Tuning an antibody Fv against a HicB family protein from Opitutus

The target is a predicted nuclease of the RNase H fold, HicB family, from Opitutus sp. GAS368: MRQVVIYPGEDDQWVAVCTSLPGCISQGRTKDEAVTNTREAVVAFIEALVEDKLPVPPEKSETHVVVV

The starting Fv is: VH: QVQLQQSRAELARPGASVKMSCKASGYTSTYYDIQWVKQRPGQALEWIGYILPDSGLKKNNQKFKDKATLTADKSSSTAYMQLSSLTSDDSAVYYCARSVGAILYWGQGTTLTVSS VL: DIVLTQSPAILSVTPGDSVSLSCRASQSIDGFLHWYQQRSHESPRLLITYASHRVSGIPSRFSGNGSGTDFTLNINSVETEDFGMYFCQQEHLQELTFGGGTKLEIK

Here is the predicted structure of the unmutated complex.
């Protein structure tokens, strides 16, 4: 299981970032669409890592969001 | 065979604009993230920004927000970078690269020379 | 804003020497640190990913270690093809940063 952070982007889009996979980002017109697209992006990102014979970063057990 | 083919060298005058291309091929994975990087002679690598051609999602380094405009054409697997209001500081080699957190595949670079 | 500081800026050695190159991050980046080699007039080449994983095809004389803020690239028994520039790189919040580089040159 991978954690995803979602926030508003440009052009009425929601941006979704998989924090355990640096560089894995997607978007959607709704929060639900952004989550769905990010699930596909995570799979494709991991496939690209495997294809390139690069290690797949492990899942993190906790993600903390703080206000600074 | 994964390849990133960049457009040929450019010679431009101050104040002009140029548009460079980066064509990606040879991938079997569906993830497309194209990074752009600047390197002046003898200098460090400097990140310009990225674009995801499939969705158009992009982000610029704040330093380059008024200098570089990133676009892409998913159907031709080609990313573009336009540099505007050129000065001699823009003379550099510009690389495109495909990233999955690390950057395994780099284009050959496009050299831009800005001279009077 | 994460800054990667590489040292030394220049490292002059004789082939056969073993060397260590330093990359220091201004805040923890866990193990998400990558090392590149760039020979004269060439594109960068990925050597080590995630601090310590040697990429397929990279000679075993290259190794990396470190986590958090302090990272090291080691080259055991430098060969003539190893001279050039070495850069570290990380990605945080979808922004990439590169270190300033270490030039490895022949003494």
């Amino acid at each position: 299981m991978r954690q995803v952070v979602i926030y508003p982007g440009e052009d009425d889009q929601w941006v979704a970032v998989c924090t355990s996979l640096p560089g894995c980002i997607s978007q959607g017109r709704t929060k639900d669409e952004a989550v769905t697209n990010t699930r596909e992006a995570v799979v494709a990102f991991i496939e690209a890592l495997v294809e390139d014979k690069l290690p797949v970063p492990p899942e993190k057990s906790e993600t903390h969001v703080v206000v600074v | 065979q994964v390849q990133l083919q960049q457009s040929r060298a450019e010679l431009a005058r101050p104040g002009a604009s140029v548009k460079m291309s980066c064509k990606a091929s040879g991938y079997t994975s569906t993830y497309y993230d194209i990074q752009w990087v600047k390197q002046r002679p003898g200098q460090a690598l400097e990140w310009i920004g990225y674009i995801l051609p499939d969705s158009g999602l992009k982000k610029n380094n704040q330093k380059f927000k008024d200098k570089a405009t990133l676009t892409a054409d998913k159907s031709s697997s080609t990313a573009y970078m336009q540099l505007s209001s050129l000065t001699s500081d823009d003379s550099a080699v510009y690389y495109c690269a495909r990233s999955v957190g690390a950057i395994l595949y780099w284009g050959q670079g496009t050299t831009l020379t800005v001279s009077s | 804003d994460i800054v990667l500081t590489q040292s030394p800026a220049i490292l002059s050695v004789t082939p056969g020497d073993s060397v260590s190159l330093s990359c220091r991050a201004s805040q923890s980046i866990d193990g998400f640190l990558h090392w590149y080699q760039q020979r004269s007039h060439e594109s960068p080449r990925l050597l080590i990913t995630y601090a310590s994983h040697r990429v397929s095809g990279i000679p075993s004389r290259f190794s990396g270690n470190g986590s958090g803020t302090d990272f090291t690239l080691n080259i055991n028994s430098v060969e003539t093809e190893d001279f050039g520039m070495y850069f570290c790189q990380q990605e945080h919040l979808q922004e990439l940063t590169f270190g300033g580089g270490t030039k490895l040159e022949i003494k």

Binder residues carry H: for the heavy chain or L: for the light chain, and target residues have no prefix. Numbering runs sequentially along each chain and follows no antibody scheme. Every structure and effect on binding here comes from a computational prediction, and none is measured.

The site is largely hydrophobic, with an acidic edge. In the starting model, the heavy chain covers a helix bearing A44, F45, A48, L49, E51 and D52, and reaches the strand from I25 to Q27. The light chain lies against the loop prolines P22, P55 and P57, and meets the strand residues V17 and I25. Each variant is built on the best design so far, called the reference, and compared with it.

1. H:T28S removes a methyl group from a CDR-H1 threonine that hydrogen bonds to E51. Predicted binding is about the same, so the starting design remains the reference. Serine makes the same bond, which suggests that the methyl contributes little.

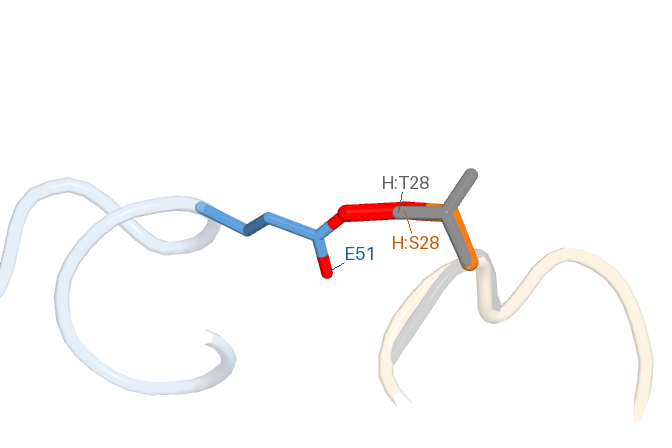
H:T28S beside target E51, with the old side chain in gray, the new one in orange and the target in blue. Only one of the repeated predictions is pictured each time, with dashes for its possible hydrogen bonds; the text counts only contacts that most of the models share.

2. H:L57F puts an aromatic ring in CDR-H2, where leucine rests on I25, S26 and Q27. The variant ranks level with the reference and is not kept. Phenylalanine trades S26 for V15, while H:Y50 settles against I25 and H:V100 against A48. Either hydrophobic side chain seems able to cover this strand surface.

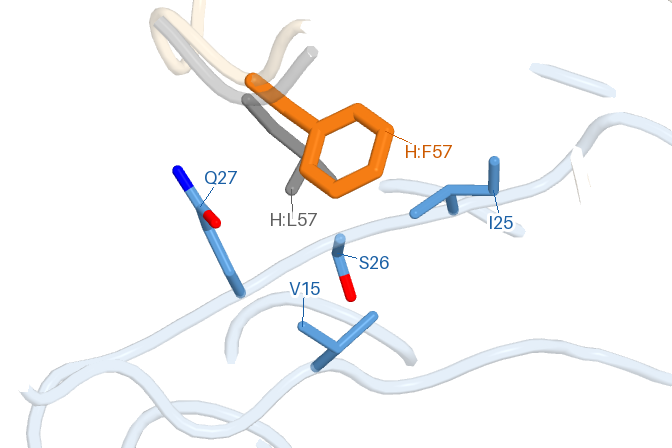
H:L57F with target V15, I25, S26 and Q27.

3. L:Y50H shrinks the CDR-L2 ring that lies against P55 and P57. The modelled interface is about as good as before, and tyrosine stays. Histidine holds on to P55 but loses P57. Aromatic faces pair well with proline rings, and covering P55 may be enough at this position.

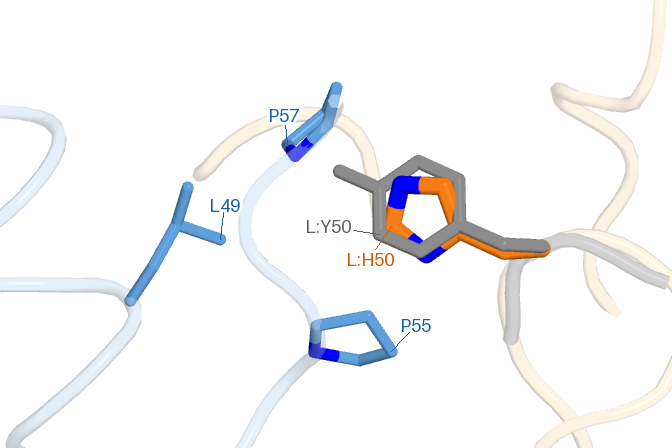
L:Y50H near target L49, P55 and P57.

4. H:L104F enlarges a CDR-H3 leucine that sits against D52. Predicted binding is weaker, and the mutation is dropped. The ring touches both D52 and L54, but L:F32 loses its contact with P57. One reading is that the extra bulk disturbs how the light chain sits on the target.

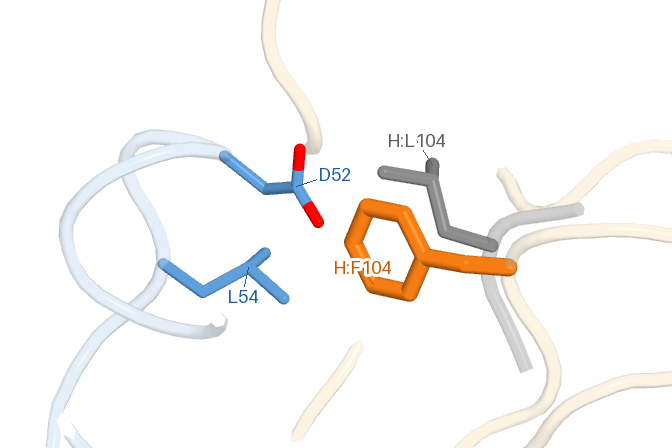
H:L104F next to target D52 and L54.

5. L:T49D places a carboxylate at a framework position where threonine contacts P55. The variant ranks far lower and is discarded. No reliable pose is predicted, so there are no new contacts to inspect. A likely cause is the cost of stripping water from a charge beside the nonpolar L54 and P55.

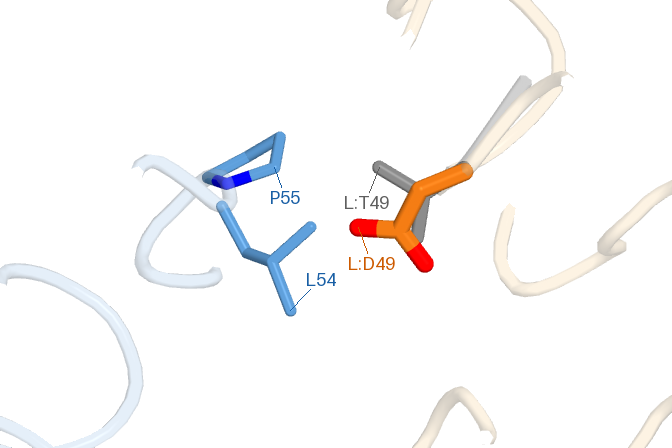
L:T49D with target L54 and P55.

6. L:S56L swaps leucine for a CDR-L2 serine that has no consistent contact with the target. The mutation is computed to be neutral and is left out. Leucine reaches K53, but contact with a flexible lysine at the edge of the site probably offers little.

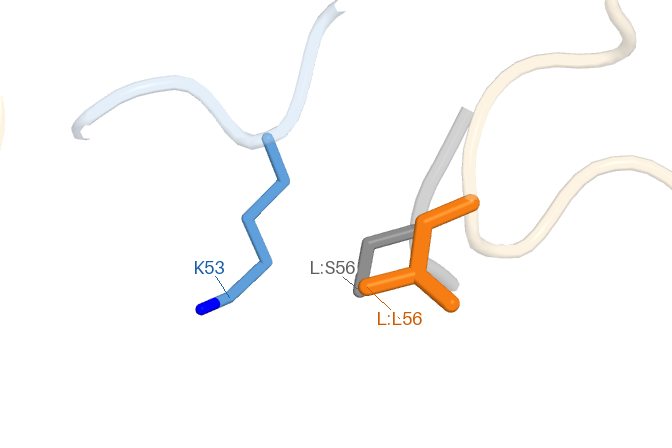
L:S56L beside target K53.

7. H:L104H replaces the leucine against D52 with a polar ring. Predicted binding hardly moves, and the reference stands. Histidine only grazes D52, so close packing there appears dispensable. This fits the idea that the trouble with phenylalanine is its size.

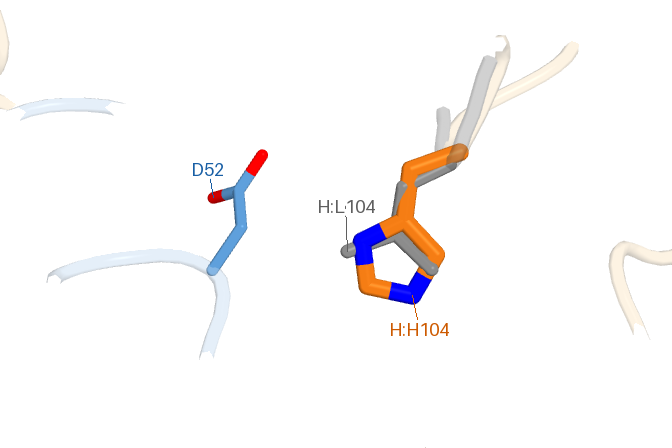
H:L104H next to target D52.

8. H:T28D turns the threonine bonded to E51 into an acid. The ranking is essentially unchanged, and threonine is retained. Aspartate sits close to the like charge of E51, and H:Y105 stops packing against D52. Solvent may screen the repulsion at this end of the helix.

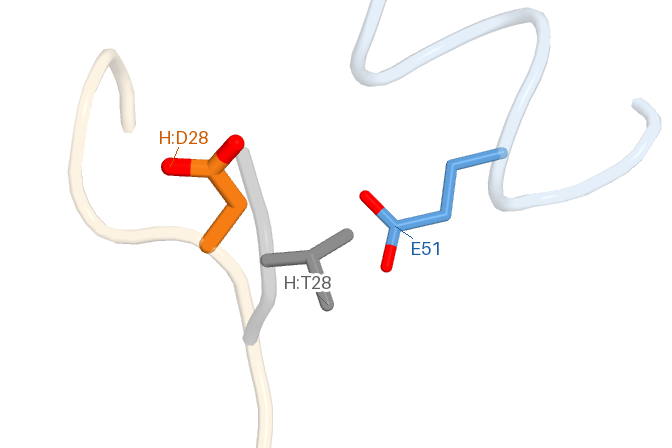
H:T28D beside target E51.

9. H:Y50D replaces a CDR-H2 tyrosine that only brushes I25. The modelled interface neither improves nor deteriorates, so the mutation is not adopted. Aspartate finds no lasting partner on the target, while H:V100 gains A48 and H:Y105 loses its packing on D52. The tyrosine apparently has little contact to lose.

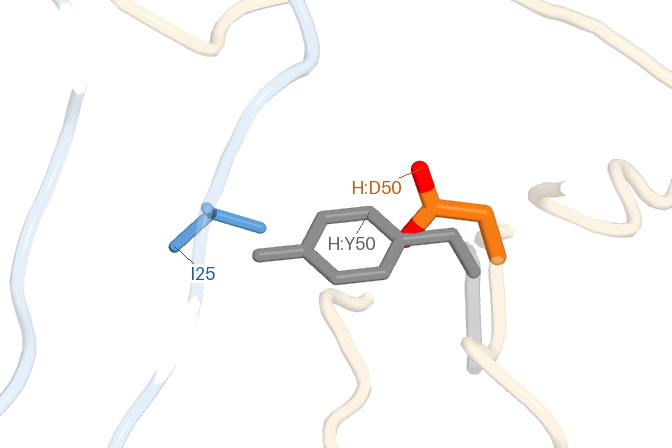
H:Y50D near target I25.

10. H:Y105D substitutes aspartate for the CDR-H3 tyrosine that hydrogen bonds to D52 and leans against it. This is computed to be strongly unfavorable, and tyrosine stays. The variant cannot be placed on the target with confidence. Losing the ring and bringing a negative charge near D52 could both contribute, and this mutation does not separate them.

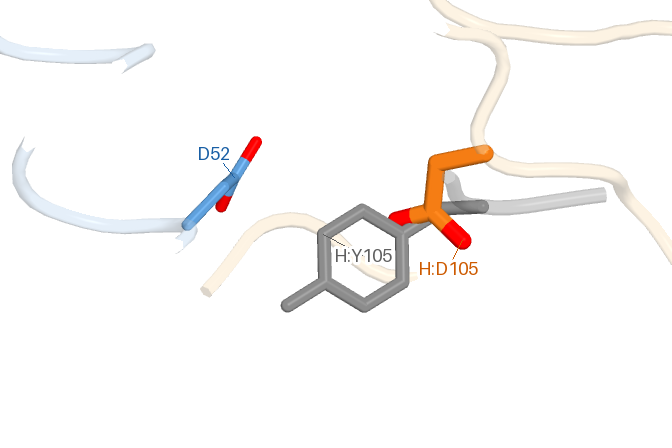
H:Y105D laid onto the pose of the reference, with target D52.

11. L:E91R reverses the charge of a CDR-L3 glutamate that makes only glancing contact with P22 and G23. Predicted binding is stronger, and this variant becomes the reference. Arginine packs against both loop residues, and H:Y50 takes over from H:L52 against I25. Its longer side chain probably fills the space over the loop better. Removing the acid may also help, though the arginine forms no salt bridge with the target.

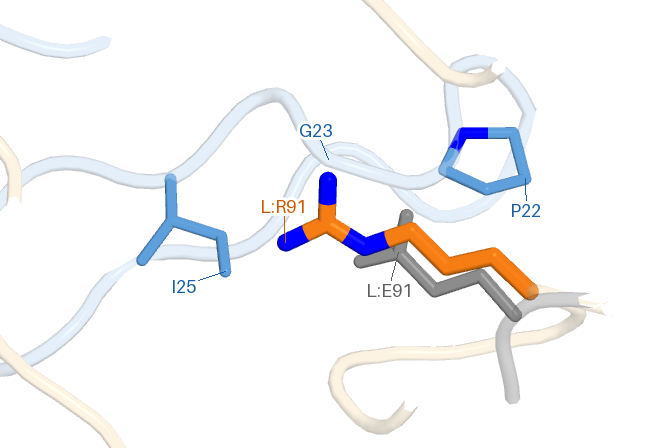
L:E91R with target P22, G23 and I25.

12. L:V55L lengthens a CDR-L2 valine that just reaches L54. It ranks alongside the new reference and is not carried forward. Leucine makes the same marginal contact, so the added carbon seems to cover no useful surface.

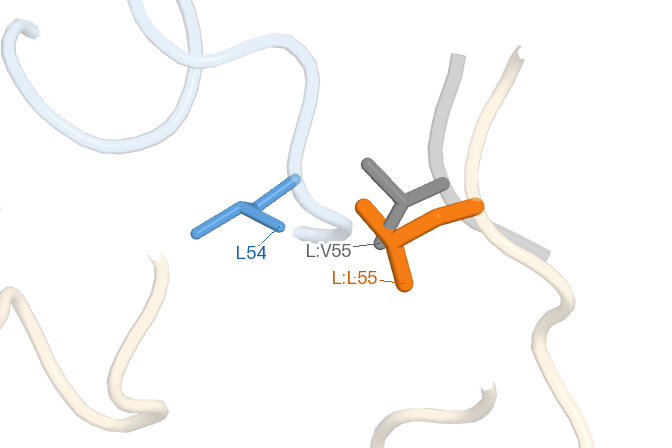
L:V55L beside target L54.

13. L:Q94E converts an amide to an acid in CDR-L3, where glutamine now hydrogen bonds to Y7 and contacts V17 and I25. The modelled interface improves, and the mutation joins L:E91R in the reference. Glutamate keeps the bond and packs against Y7, V15 and I25, while L:L93 picks up V17. Farther off, H:T28 gains a backbone hydrogen bond with E51, and H:Y105 loses its bond and packing with D52. A carboxylate is a strong acceptor for a tyrosine hydroxyl, which may explain the gain.

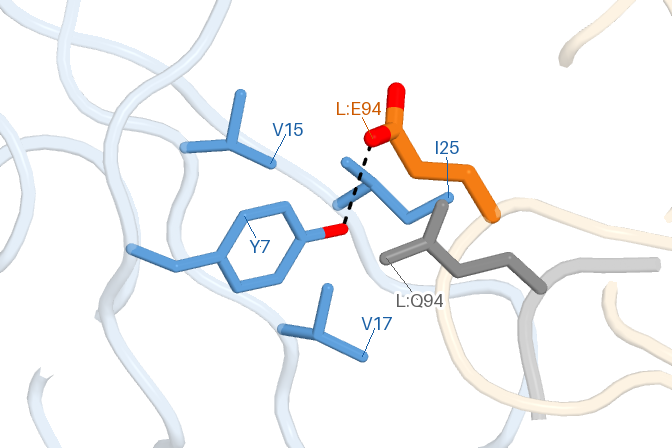
L:Q94E among target Y7, V15, V17 and I25.

14. L:H53Y gives CDR-L2 a larger ring where histidine rests on P55. Predicted binding stays level, and histidine is kept. Tyrosine lies on the same proline and adds no partner, so the two rings appear interchangeable here.

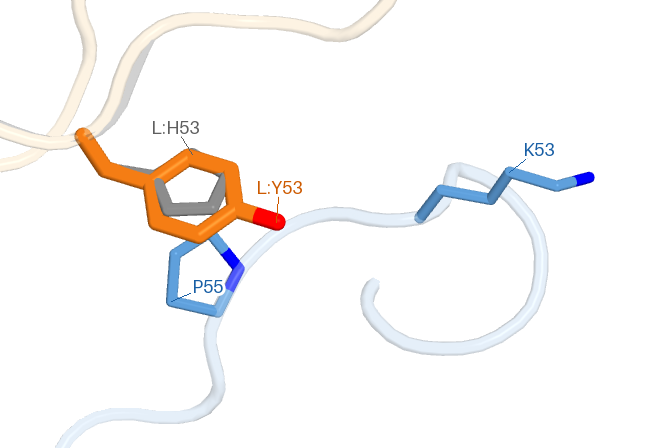
L:H53Y with target K53 and P55.

15. H:T28D returns in the current reference, where threonine bonds to E51 through both side chain and backbone. It is again computed to be neutral and is not retained. The backbone bond survives, although the two acids lie close together. That bond needs no particular side chain, which may add to the tolerance already seen here.

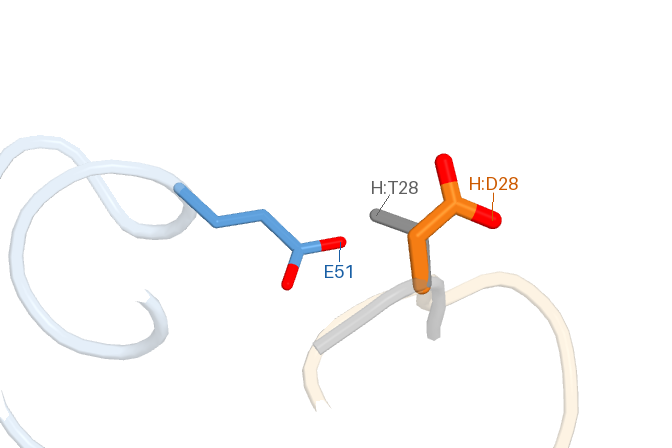
H:T28D in the later reference, beside target E51.

16. H:Y105H puts a smaller ring in place of the tyrosine, which by now only skims D52. The modelled interface deteriorates, so the reference holds. Histidine also skims D52. Elsewhere, H:Y31 gains C24, H:I103 gains L54 and L:Y50 bonds to the backbone of P55, but H:L104 loses D52 and L:T49 loses P55. The direct contact does not explain the drop. Since aspartate also fares poorly here, the tyrosine may help to position CDR-H3 and its neighbors.

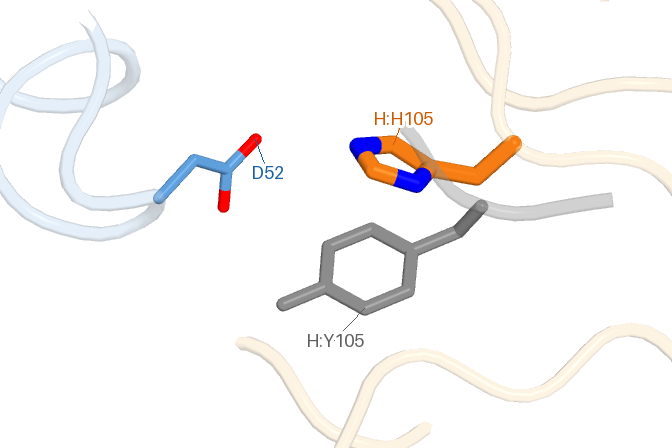
H:Y105H next to target D52.

17. L:E94M exchanges the glutamate that bonds to Y7 and contacts Y7, V15 and I25 for a nonpolar side chain of similar length. The variant ranks lower, and glutamate stays. Methionine touches Y7, V17 and I25 without the hydrogen bond, while L:L93 loses V17 and H:Y31 gains C24. Taken with glutamine, this suggests that the position rewards a good acceptor for Y7 beyond packing alone.

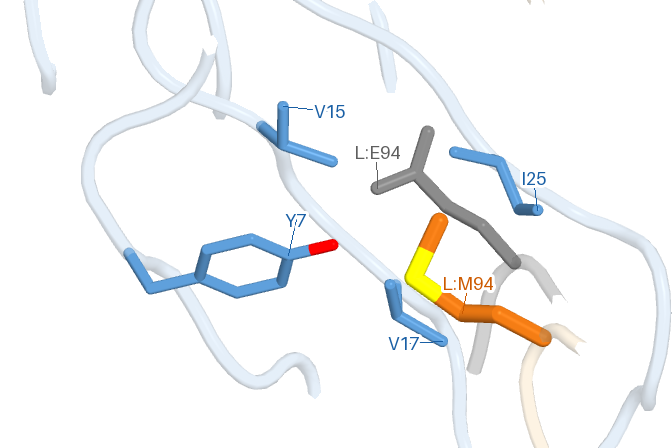
L:E94M among target Y7, V15, V17 and I25.

18. H:S29T adds a methyl to a CDR-H1 serine that touches A48 and bonds to E51 through side chain and backbone. Predicted binding is much the same, and serine remains. Threonine keeps A48 but loses the bonds to E51, and H:T28 loses its backbone bond too. Meanwhile H:Y105 regains its bond and packing with D52, so the changes along the acidic edge may offset each other.

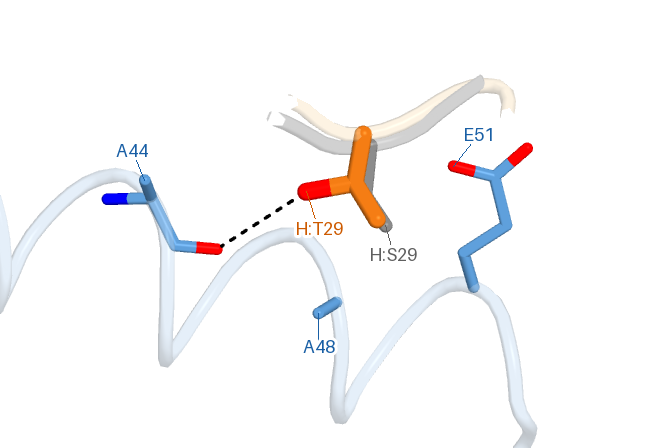
H:S29T with target A44, A48 and E51.

The best design overall carries L:E91R and L:Q94E. It ranks far higher than the start, and its interface is predicted with confidence.

Its sequence is: VH: QVQLQQSRAELARPGASVKMSCKASGYTSTYYDIQWVKQRPGQALEWIGYILPDSGLKKNNQKFKDKATLTADKSSSTAYMQLSSLTSDDSAVYYCARSVGAILYWGQGTTLTVSS VL: DIVLTQSPAILSVTPGDSVSLSCRASQSIDGFLHWYQQRSHESPRLLITYASHRVSGIPSRFSGNGSGTDFTLNINSVETEDFGMYFCQQRHLEELTFGGGTKLEIK

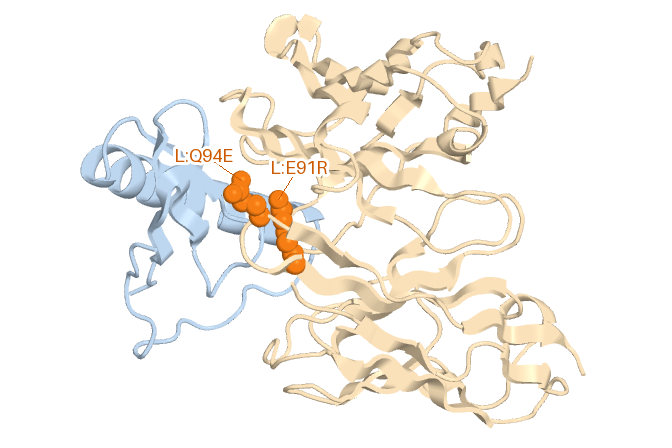
The final complex, with the target in pale blue, the binder in pale orange and the side chains changed by L:E91R and L:Q94E as orange spheres.

For a binder to this target, the predictions favor a CDR-L3 fitted to the loop at P22 and G23 and the strands beside it. At L:91, arginine does better than glutamate and lies against G23 in the final model. At L:94, the preference is for a side chain that accepts a hydrogen bond from Y7 while packing against V15 and I25, with glutamate ranking above both glutamine and methionine.

Much of the remaining modelled interface is aromatic or aliphatic. H:Y31 covers A41, A44 and F45 and bonds to the backbone of G23 and I25, while H:V100 covers F45 and L49. H:L52 meets I25, L:L93 meets V17, and L:F32 spans S20, P22 and P57. At the acidic edge, H:R98 forms a salt bridge with D52. None of these positions is varied, so their importance is inferred from contacts alone. Among those that are, H:57 accepts leucine or phenylalanine, and L:50 and L:53 each accept tyrosine or histidine over P55.

The predictions also favor keeping tyrosine at H:105 and threonine at L:49, above all avoiding aspartate at either, and they disfavor phenylalanine at H:104. The effect of an acid depends on its place, since one is favored at L:94 and tolerated at H:28 and H:50. Extra contact alone, as with leucine at L:56, brings no predicted gain.